# Substitutions in a minibinder against a DUF503 protein

The target is a DUF503 domain-containing protein from Synergistales.

Target sequence: MTGVPKIFLAITLMTIRIPSAGSLKDRRHVVKSLIDLLRKRLNVSVSDLGPDNTWDLAYIAVASVTSSAKEAESLLDAVERSVLSAEAKNGFEIINFDREVEYYGQIKG

Starting binder sequence: SEVEAEIEREYDKMEEELKKKASPTLVKIFETLREYFLKEAKEAGTPAAFRLVFVIMTAIYKRLMELAKEEQEEAAKQ

The two are predicted to dock like this:
């Protein structure tokens, strides 16, 4: 029987501040640029989690699925490097990365 | 909520596409994880929780579609 594919979920939640933002429009522009950069450079799903009513703060989730824990960790390292390298140019400040790799090996086909 | 309804519509679209292209095994994985994560988001009940689950399920969907393509390519070689 062909084996069930291995599902390693790689997740990072990043907290950023946007000190130069003076409006929700400014926030949206900065966040969109970061999201577009990540989607373009990496095979990841990315979303702005909010808060919707604060213009100098964003929680951004990044997720991907890989076939091994090693690939998952390497991907999350690449996400962090990409974000840190873009920090000064794009007008945001990284406060924190919370990352996790989860294995879903109990799903039977 | 409006966010919840939008996400469930997107999941229905993803599931329909998987059913067209992927083996039953891959579809079952998607359905199982969709049920699991959607339950978690409903228990939290916030827009942020639904957005997080959507990011996760989008990543899962993308991977399952890649695997479906590999399955089709392997079948064509035989």
């Amino acid at each position: 029987m062909t084996g069930v594919p291995k599902i390693f979920l790689a997740i990072t939640l990043m907290t950023i501040r946007i000190p130069s933002a003076g409006s929700l429009k400014d926030r949206r522009h900065v966040v969109k640029s970061l999201i577009d950069l990540l989607r373009k450079r990496l095979n990841v799903s990315v979303s702005d989690l909010g808060p919707d009513n604060t213009w100098d703060l964003a929680y951004i989730a990044v997720a991907s699925v890989t076939s091994s824990a090693k690939e998952a960790e390497s991907l999350l390292d690449a996400v962090e490097r990409s974000v840190l390298s873009a920090e000064a140019k794009n007008g945001f400040e990284i406060i924190n990365f919370d990352r996790e790799v989860e294995y879903y090996g109990q799903i039977k086909g | 909520s409006e966010v919840e309804a939008e996400i469930e519509r997107e999941y229905d679209k993803m599931e329909e596409e998987l059913k067209k292209k992927a083996s039953p095994t891959l579809v079952k994985i998607f359905e199982t994880l969709r049920e699991y994560f959607l339950k978690e988001a409903k228990e939290a009940g916030t827009p942020a929780a639904f957005r997080l689950v959507f990011v996760i399920m989008t990543a899962i969907y993308k991977r399952l579609m890649e695997l479906a393509k590999e399955e089709q390519e392997e079948a064509a070689k035989q």

Every structure and binding outcome here is computed, and none has been measured.

## Y36H

Tyr36, on the binder's second helix, only grazes target Tyr104. Can the Y36H variant out-bind the starting design, our first baseline?

No, the prediction is a tie, so Tyr36 stays. Histidine brushes the same target ring just as lightly, which suggests that little depends on this contact.

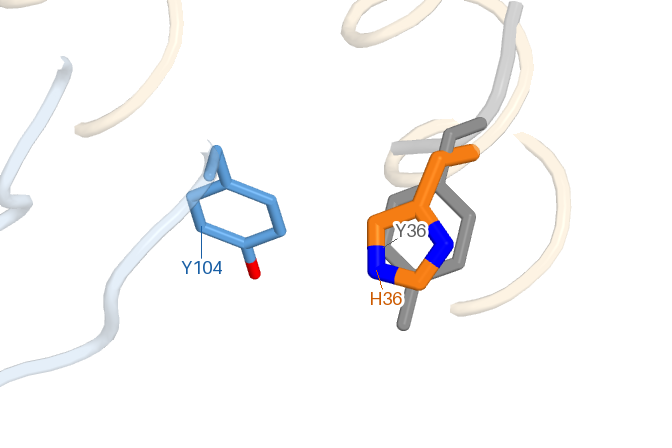
Y36H beside target Tyr104, with the old side chain in gray, the new one in orange and the target in blue. In every panel, a dashed line is a polar contact in that particular model; only those that persist from model to model count as bonds in the text.

## I29T

Binder Ile29, also on helix 2, rests against target Pro5 and Ile107. Would passing over I29T mean missing a better binder?

Yes, it is predicted to bind better and becomes the baseline. Thr29 keeps target Pro5 but leaves Ile107, while binder Val55 trades target Ala61 for Val46. A smaller, more polar side chain beside these loops may let the helices settle differently.

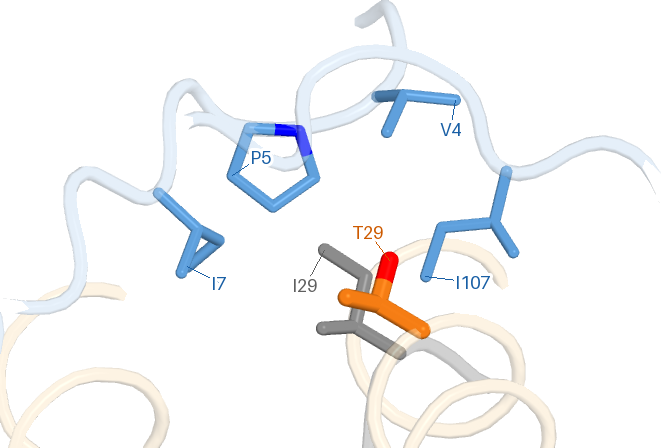
I29T with target Val4, Pro5, Ile7 and Ile107.

## R63I

On the binder's third helix, Arg63 lies against target Val65. Is R63I likely to make the binder stickier?

No, it is likely to be far less sticky, and Arg63 stays. The variant has no reliable bound arrangement from which to read contacts. Isoleucine might seem a natural partner for valine, but its short, branched shape may lack the reach needed here.

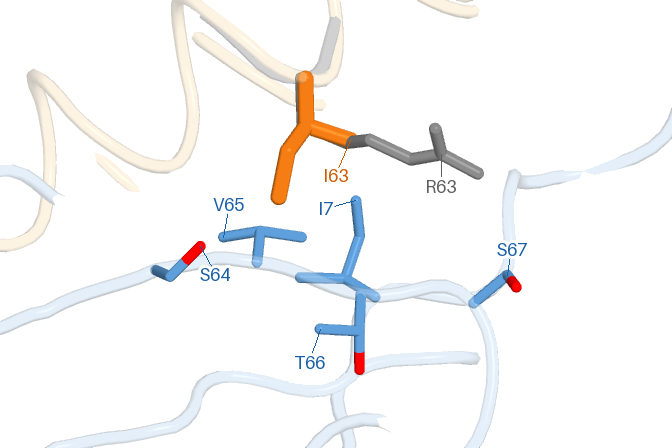
R63I laid onto the baseline's pose, with target Ser64, Val65 and Thr66.

## T25K

Binder Thr25, on helix 2, skims target Gly3, Val4 and Pro5. Could you tell whether T25K improves affinity?

Predicted affinity holds steady, and the baseline stands. Lys25 lies against target Gly3 and hydrogen-bonds to its backbone, but binder Ile60 and Leu67 lose touch with target Val65 and Pro5, respectively. The gains and losses may cancel.

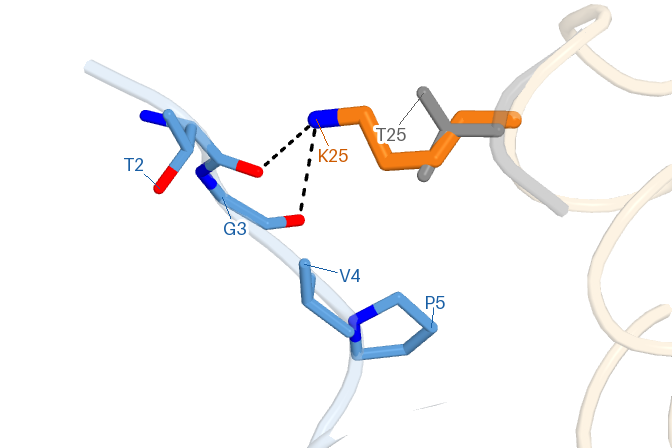
T25K with target Thr2, Gly3, Val4 and Pro5.

## A59L

Binder Ala59, on helix 3, sits against the target's strand residues Ala63 and Ser64. Would you expect A59L to keep, gain or lose binding?

It is expected to lose a great deal and is discarded. No dependable placement emerges for the variant. The helix probably runs so close to the strand that a methyl group fits where leucine cannot.

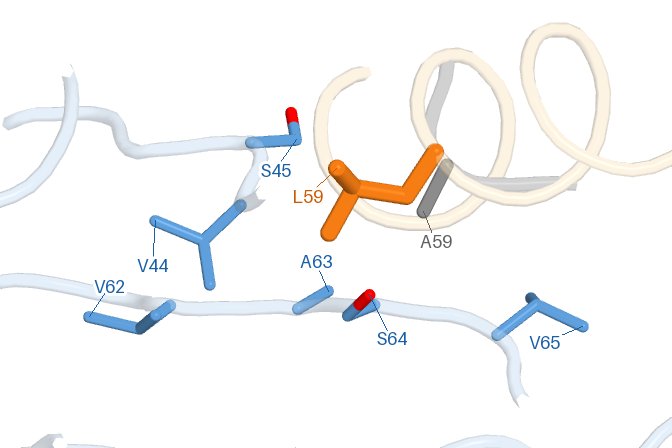
A59L laid onto the baseline's pose, with target Ser45, Ala63, Ser64 and Val65.

## T25E

This step puts an acid in place of binder Thr25, which lightly touches target Gly3 through Pro5. Can T25E out-bind the baseline?

No, the two are modelled as about equal, and threonine remains. Glu25 leans on target Gly3, while binder Leu67 loses target Pro5. Since lysine and glutamate fare alike, charge seems unimportant here.

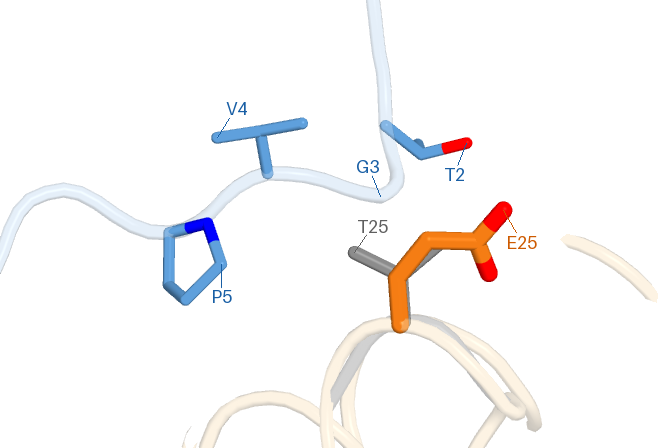
T25E with target Thr2, Gly3, Val4 and Pro5.

## L33I

Binder Leu33, on helix 2, nestles against target Tyr104 and Ile107. Suppose we drop L33I: do we miss a better binder?

No, predicted binding declines, so it can go. Ile33 gives up those partners and merely grazes target Ile7, and binder Val55 loses target Val46. Isoleucine branches closer to the backbone than leucine, which may keep its bulk from reaching the same surface.

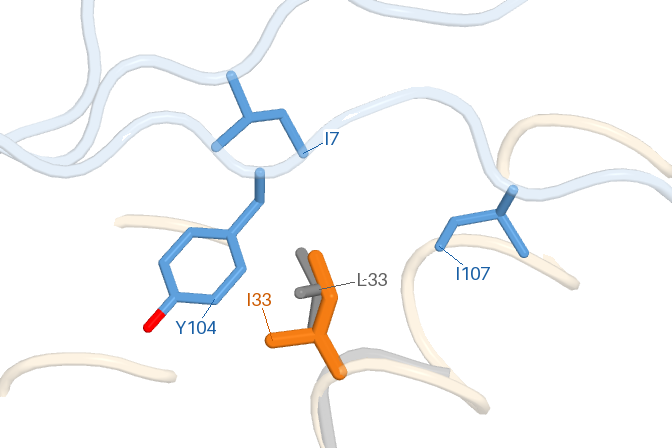
L33I with target Ile7, Tyr104 and Ile107.

## L52T

Binder Leu52, on helix 3, makes a hydrophobic contact with target Leu49. Is L52T likely to give a stickier binder?

No, it is predicted to be much less sticky, and leucine is retained. Thr52 hardly reaches target Leu49. Binder Arg51 also loses its packing and backbone hydrogen bond with that residue, and binder Val55 loses target Val46. Leucine's larger nonpolar side chain may seat this stretch of helix for its neighbors.

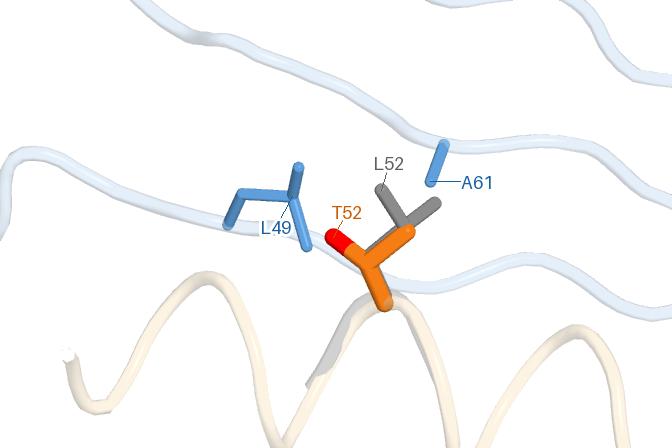
L52T with target Leu49 and Ala61.

## K28Y

Binder Lys28, on helix 2, has no lasting contact with the target. Would you say that K28Y improves affinity?

Yes, computed affinity improves, and K28Y joins I29T in the baseline. Tyr28 lies against Ile107, Lys108 and Gly109 at the end of the target chain. A broad ring plausibly offers this tail a better resting surface than a flexible, charged lysine does.

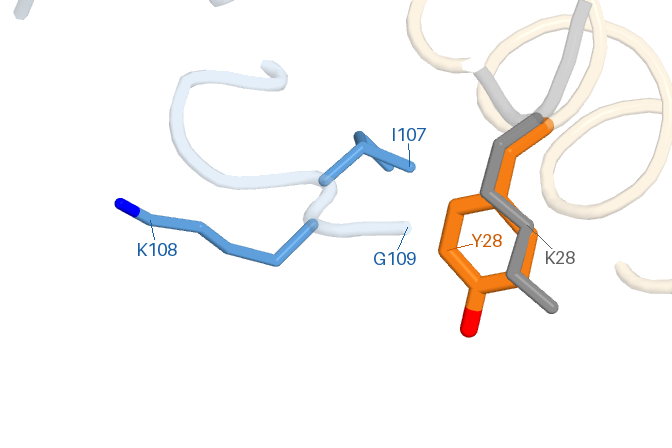
K28Y with target Ile107, Lys108 and Gly109.

## V55Q

Binder Val55, on helix 3, covers target Ser45, Val46 and Ser47, and its backbone hydrogen-bonds to that Ser45. Should V55Q keep, gain or lose binding?

It is likely to lose heavily, so valine stays. The variant cannot be placed on the target with confidence. Although the nearby serines are polar, a longer glutamine probably crowds the strand or buries its amide without suitable partners.

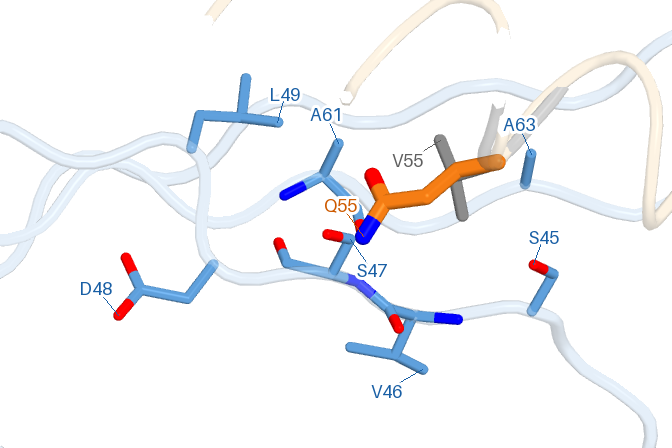
V55Q laid onto the baseline's pose, with target Ser45, Val46 and Ser47.

## A59F

Here an aromatic ring replaces the methyl group of binder Ala59, which meets target Ala63 and Ser64. Can A59F out-bind the baseline?

No, it falls far short in the prediction, and alanine stays. As with leucine, no trustworthy bound structure results. Both substitutions add hydrophobic bulk, so lack of room is the simplest inference.

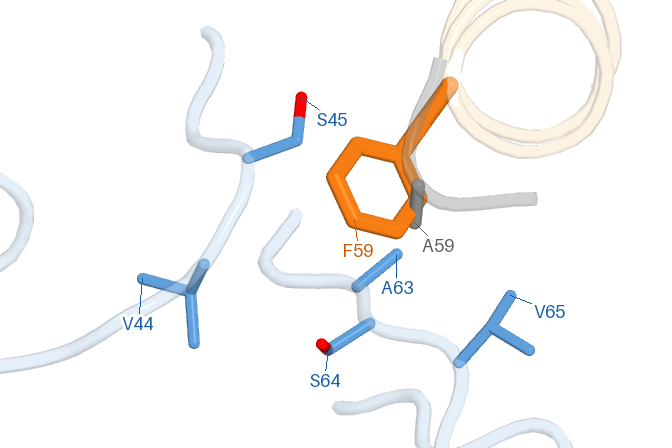
A59F with target Ser45, Ala63, Ser64 and Val65.

## K62I

Binder Lys62, on helix 3, hydrogen-bonds to target Asn43. Would leaving out K62I cost us a better binder?

No, it is predicted to bind about the same and is not adopted. Ile62 cannot make that hydrogen bond and only brushes target Asn43. The bond may be worth little because water can satisfy the same groups.

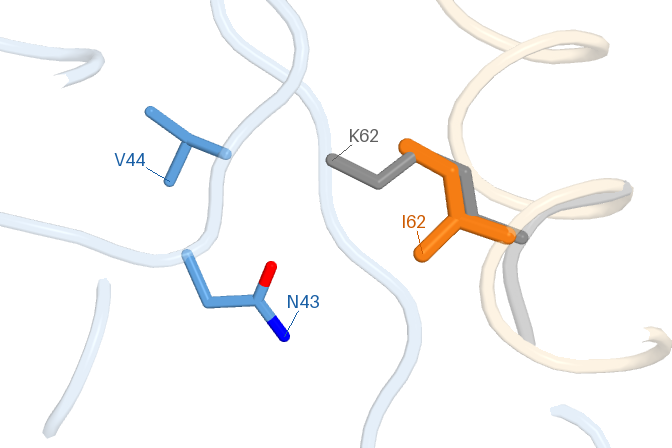
K62I with target Asn43 and Val44.

## L33I with Tyr28 present

In the baseline that now carries Tyr28, binder Leu33 still meets target Tyr104 and Ile107. Is L33I likely to make this version stickier?

No, it is likely less sticky, and Leu33 remains. This time Ile33 keeps target Tyr104, though not Ile107. Binder Thr29 gains contact with target Tyr104 as binder Phe37 loses it. A decline in both backgrounds suggests that leucine's shape matters, beyond its hydrophobicity.

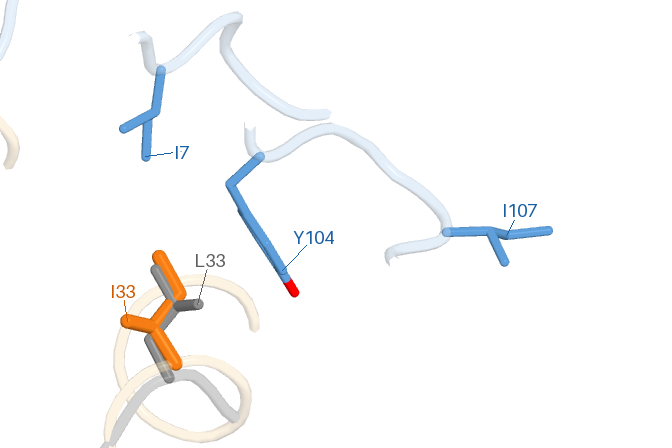
L33I with target Ile7, Tyr104 and Ile107.

## F37Y

Binder Phe37, on helix 2, presses against target Tyr104. Can you judge whether F37Y, which adds a hydroxyl, improves affinity?

Modelled affinity is steady, so Phe37 is kept. Tyr37 contacts target Leu9 and Tyr104 and hydrogen-bonds to target Glu102 and Tyr104, while binder Val55 loses target Val46. The new bonds may only repay the cost of stripping water from the polar groups.

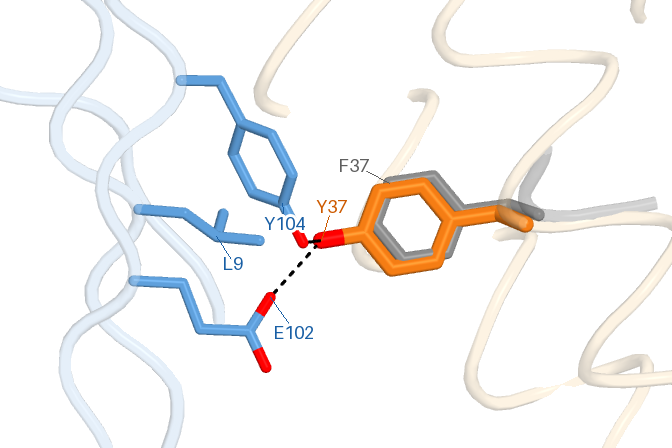
F37Y with target Leu9, Glu102 and Tyr104.

## E66Q

Binder Glu66, on helix 3, makes only glancing contact with target Asn43. Is E66Q expected to keep, gain or lose binding?

It is expected to keep it, leaving the baseline unchanged. Gln66 has no persistent partner on the target, so neither the negative charge nor the faint contact appears to contribute much.

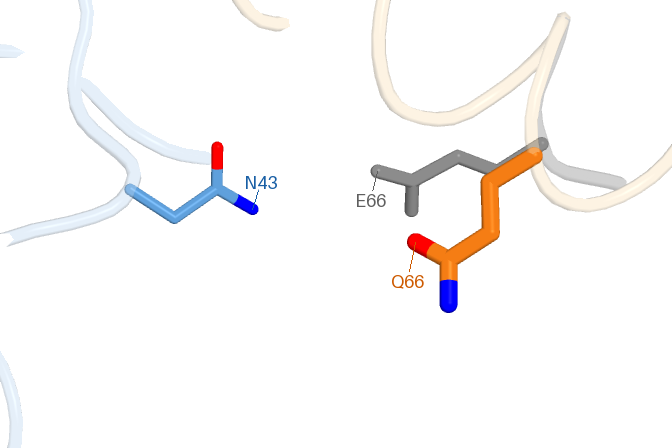
E66Q with target Asn43.

## R63Y

Binder Arg63 still lies against target Val65. Can the R63Y variant out-bind the baseline?

Yes, it is predicted to, and the substitution is carried forward. Tyr63 keeps target Val65, adds Thr66 and hydrogen-bonds to the backbone of target Lys6. Binder Phe37 also gains target Leu9. Tyrosine and arginine both have reach and a flat, polar-tipped end, which isoleucine lacks, and the stiffer ring may fit these strands better.

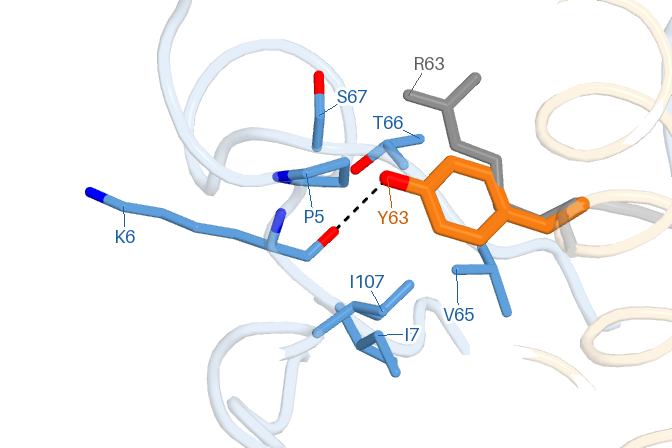
R63Y with target Lys6, Val65 and Thr66.

## Y36H with Tyr63 present

In the current baseline, binder Tyr36 rests properly against target Tyr104. Would skipping Y36H now mean missing a better binder?

No, computed binding is about the same, and Tyr36 stays. His36 only skims target Tyr104. Even the closer contact seems dispensable, in keeping with the earlier tie.

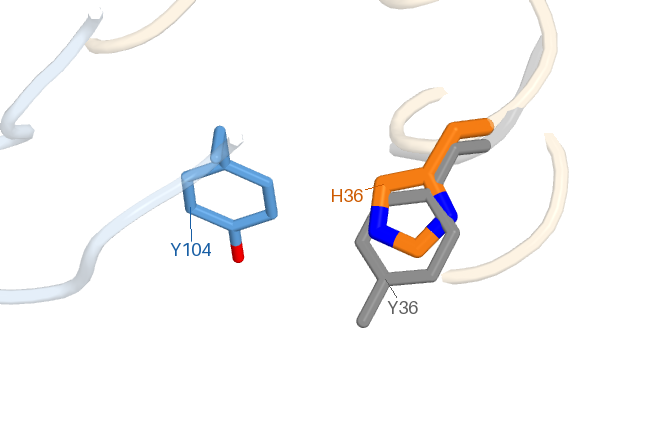
Y36H with target Tyr104.

## K28Y+I29T+R63Y

The best design overall carries K28Y+I29T+R63Y. It is predicted to bind far better than the start, with a confidently modelled interface.

Final binder sequence: SEVEAEIEREYDKMEEELKKKASPTLVYTFETLREYFLKEAKEAGTPAAFRLVFVIMTAIYKYLMELAKEEQEEAAKQ

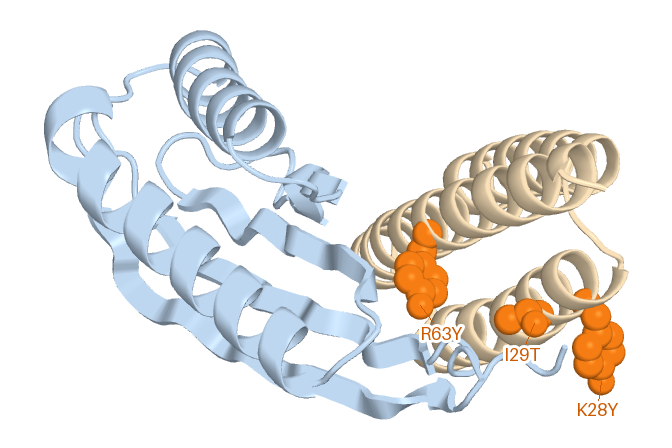
The whole final complex, with the target in pale blue, the binder in pale orange and the side chains that differ from the start as orange spheres.

## What this target wants from a binder

The predictions favor a third helix lying close along the target's strands, with leucine at binder position 52, compact valine at 55 and small alanine at 59. Threonine at 52, glutamine at 55 and bulky residues at 59 all bring large predicted losses. Position 63 favors a long side chain with a polar tip: tyrosine does best, and isoleucine is one to avoid. Binder Arg51 forms a salt bridge with target Asp52, and binder Ile56, Thr58, Ile60 and Leu67 add packing, though no step tests these residues.

On binder helix 2, the predictions favor tyrosine at 28, threonine at 29 and leucine over isoleucine at 33. None of these is among the final model's steady contacts, so direct packing does not fully explain their value. In that model, binder Thr25 and Leu26 meet target Lys108 and Ile107, while binder Tyr36 and Phe37 meet target Tyr104.

Binder positions 25, 36, 37, 62 and 66 tolerate the substitutions tried, and extra hydrogen bonds at 25 or 37 bring no predicted gain. Above all, the predictions favor preserving the close, nonpolar fit at 52, 55 and 59, with aromatic bulk added at 28 and 63.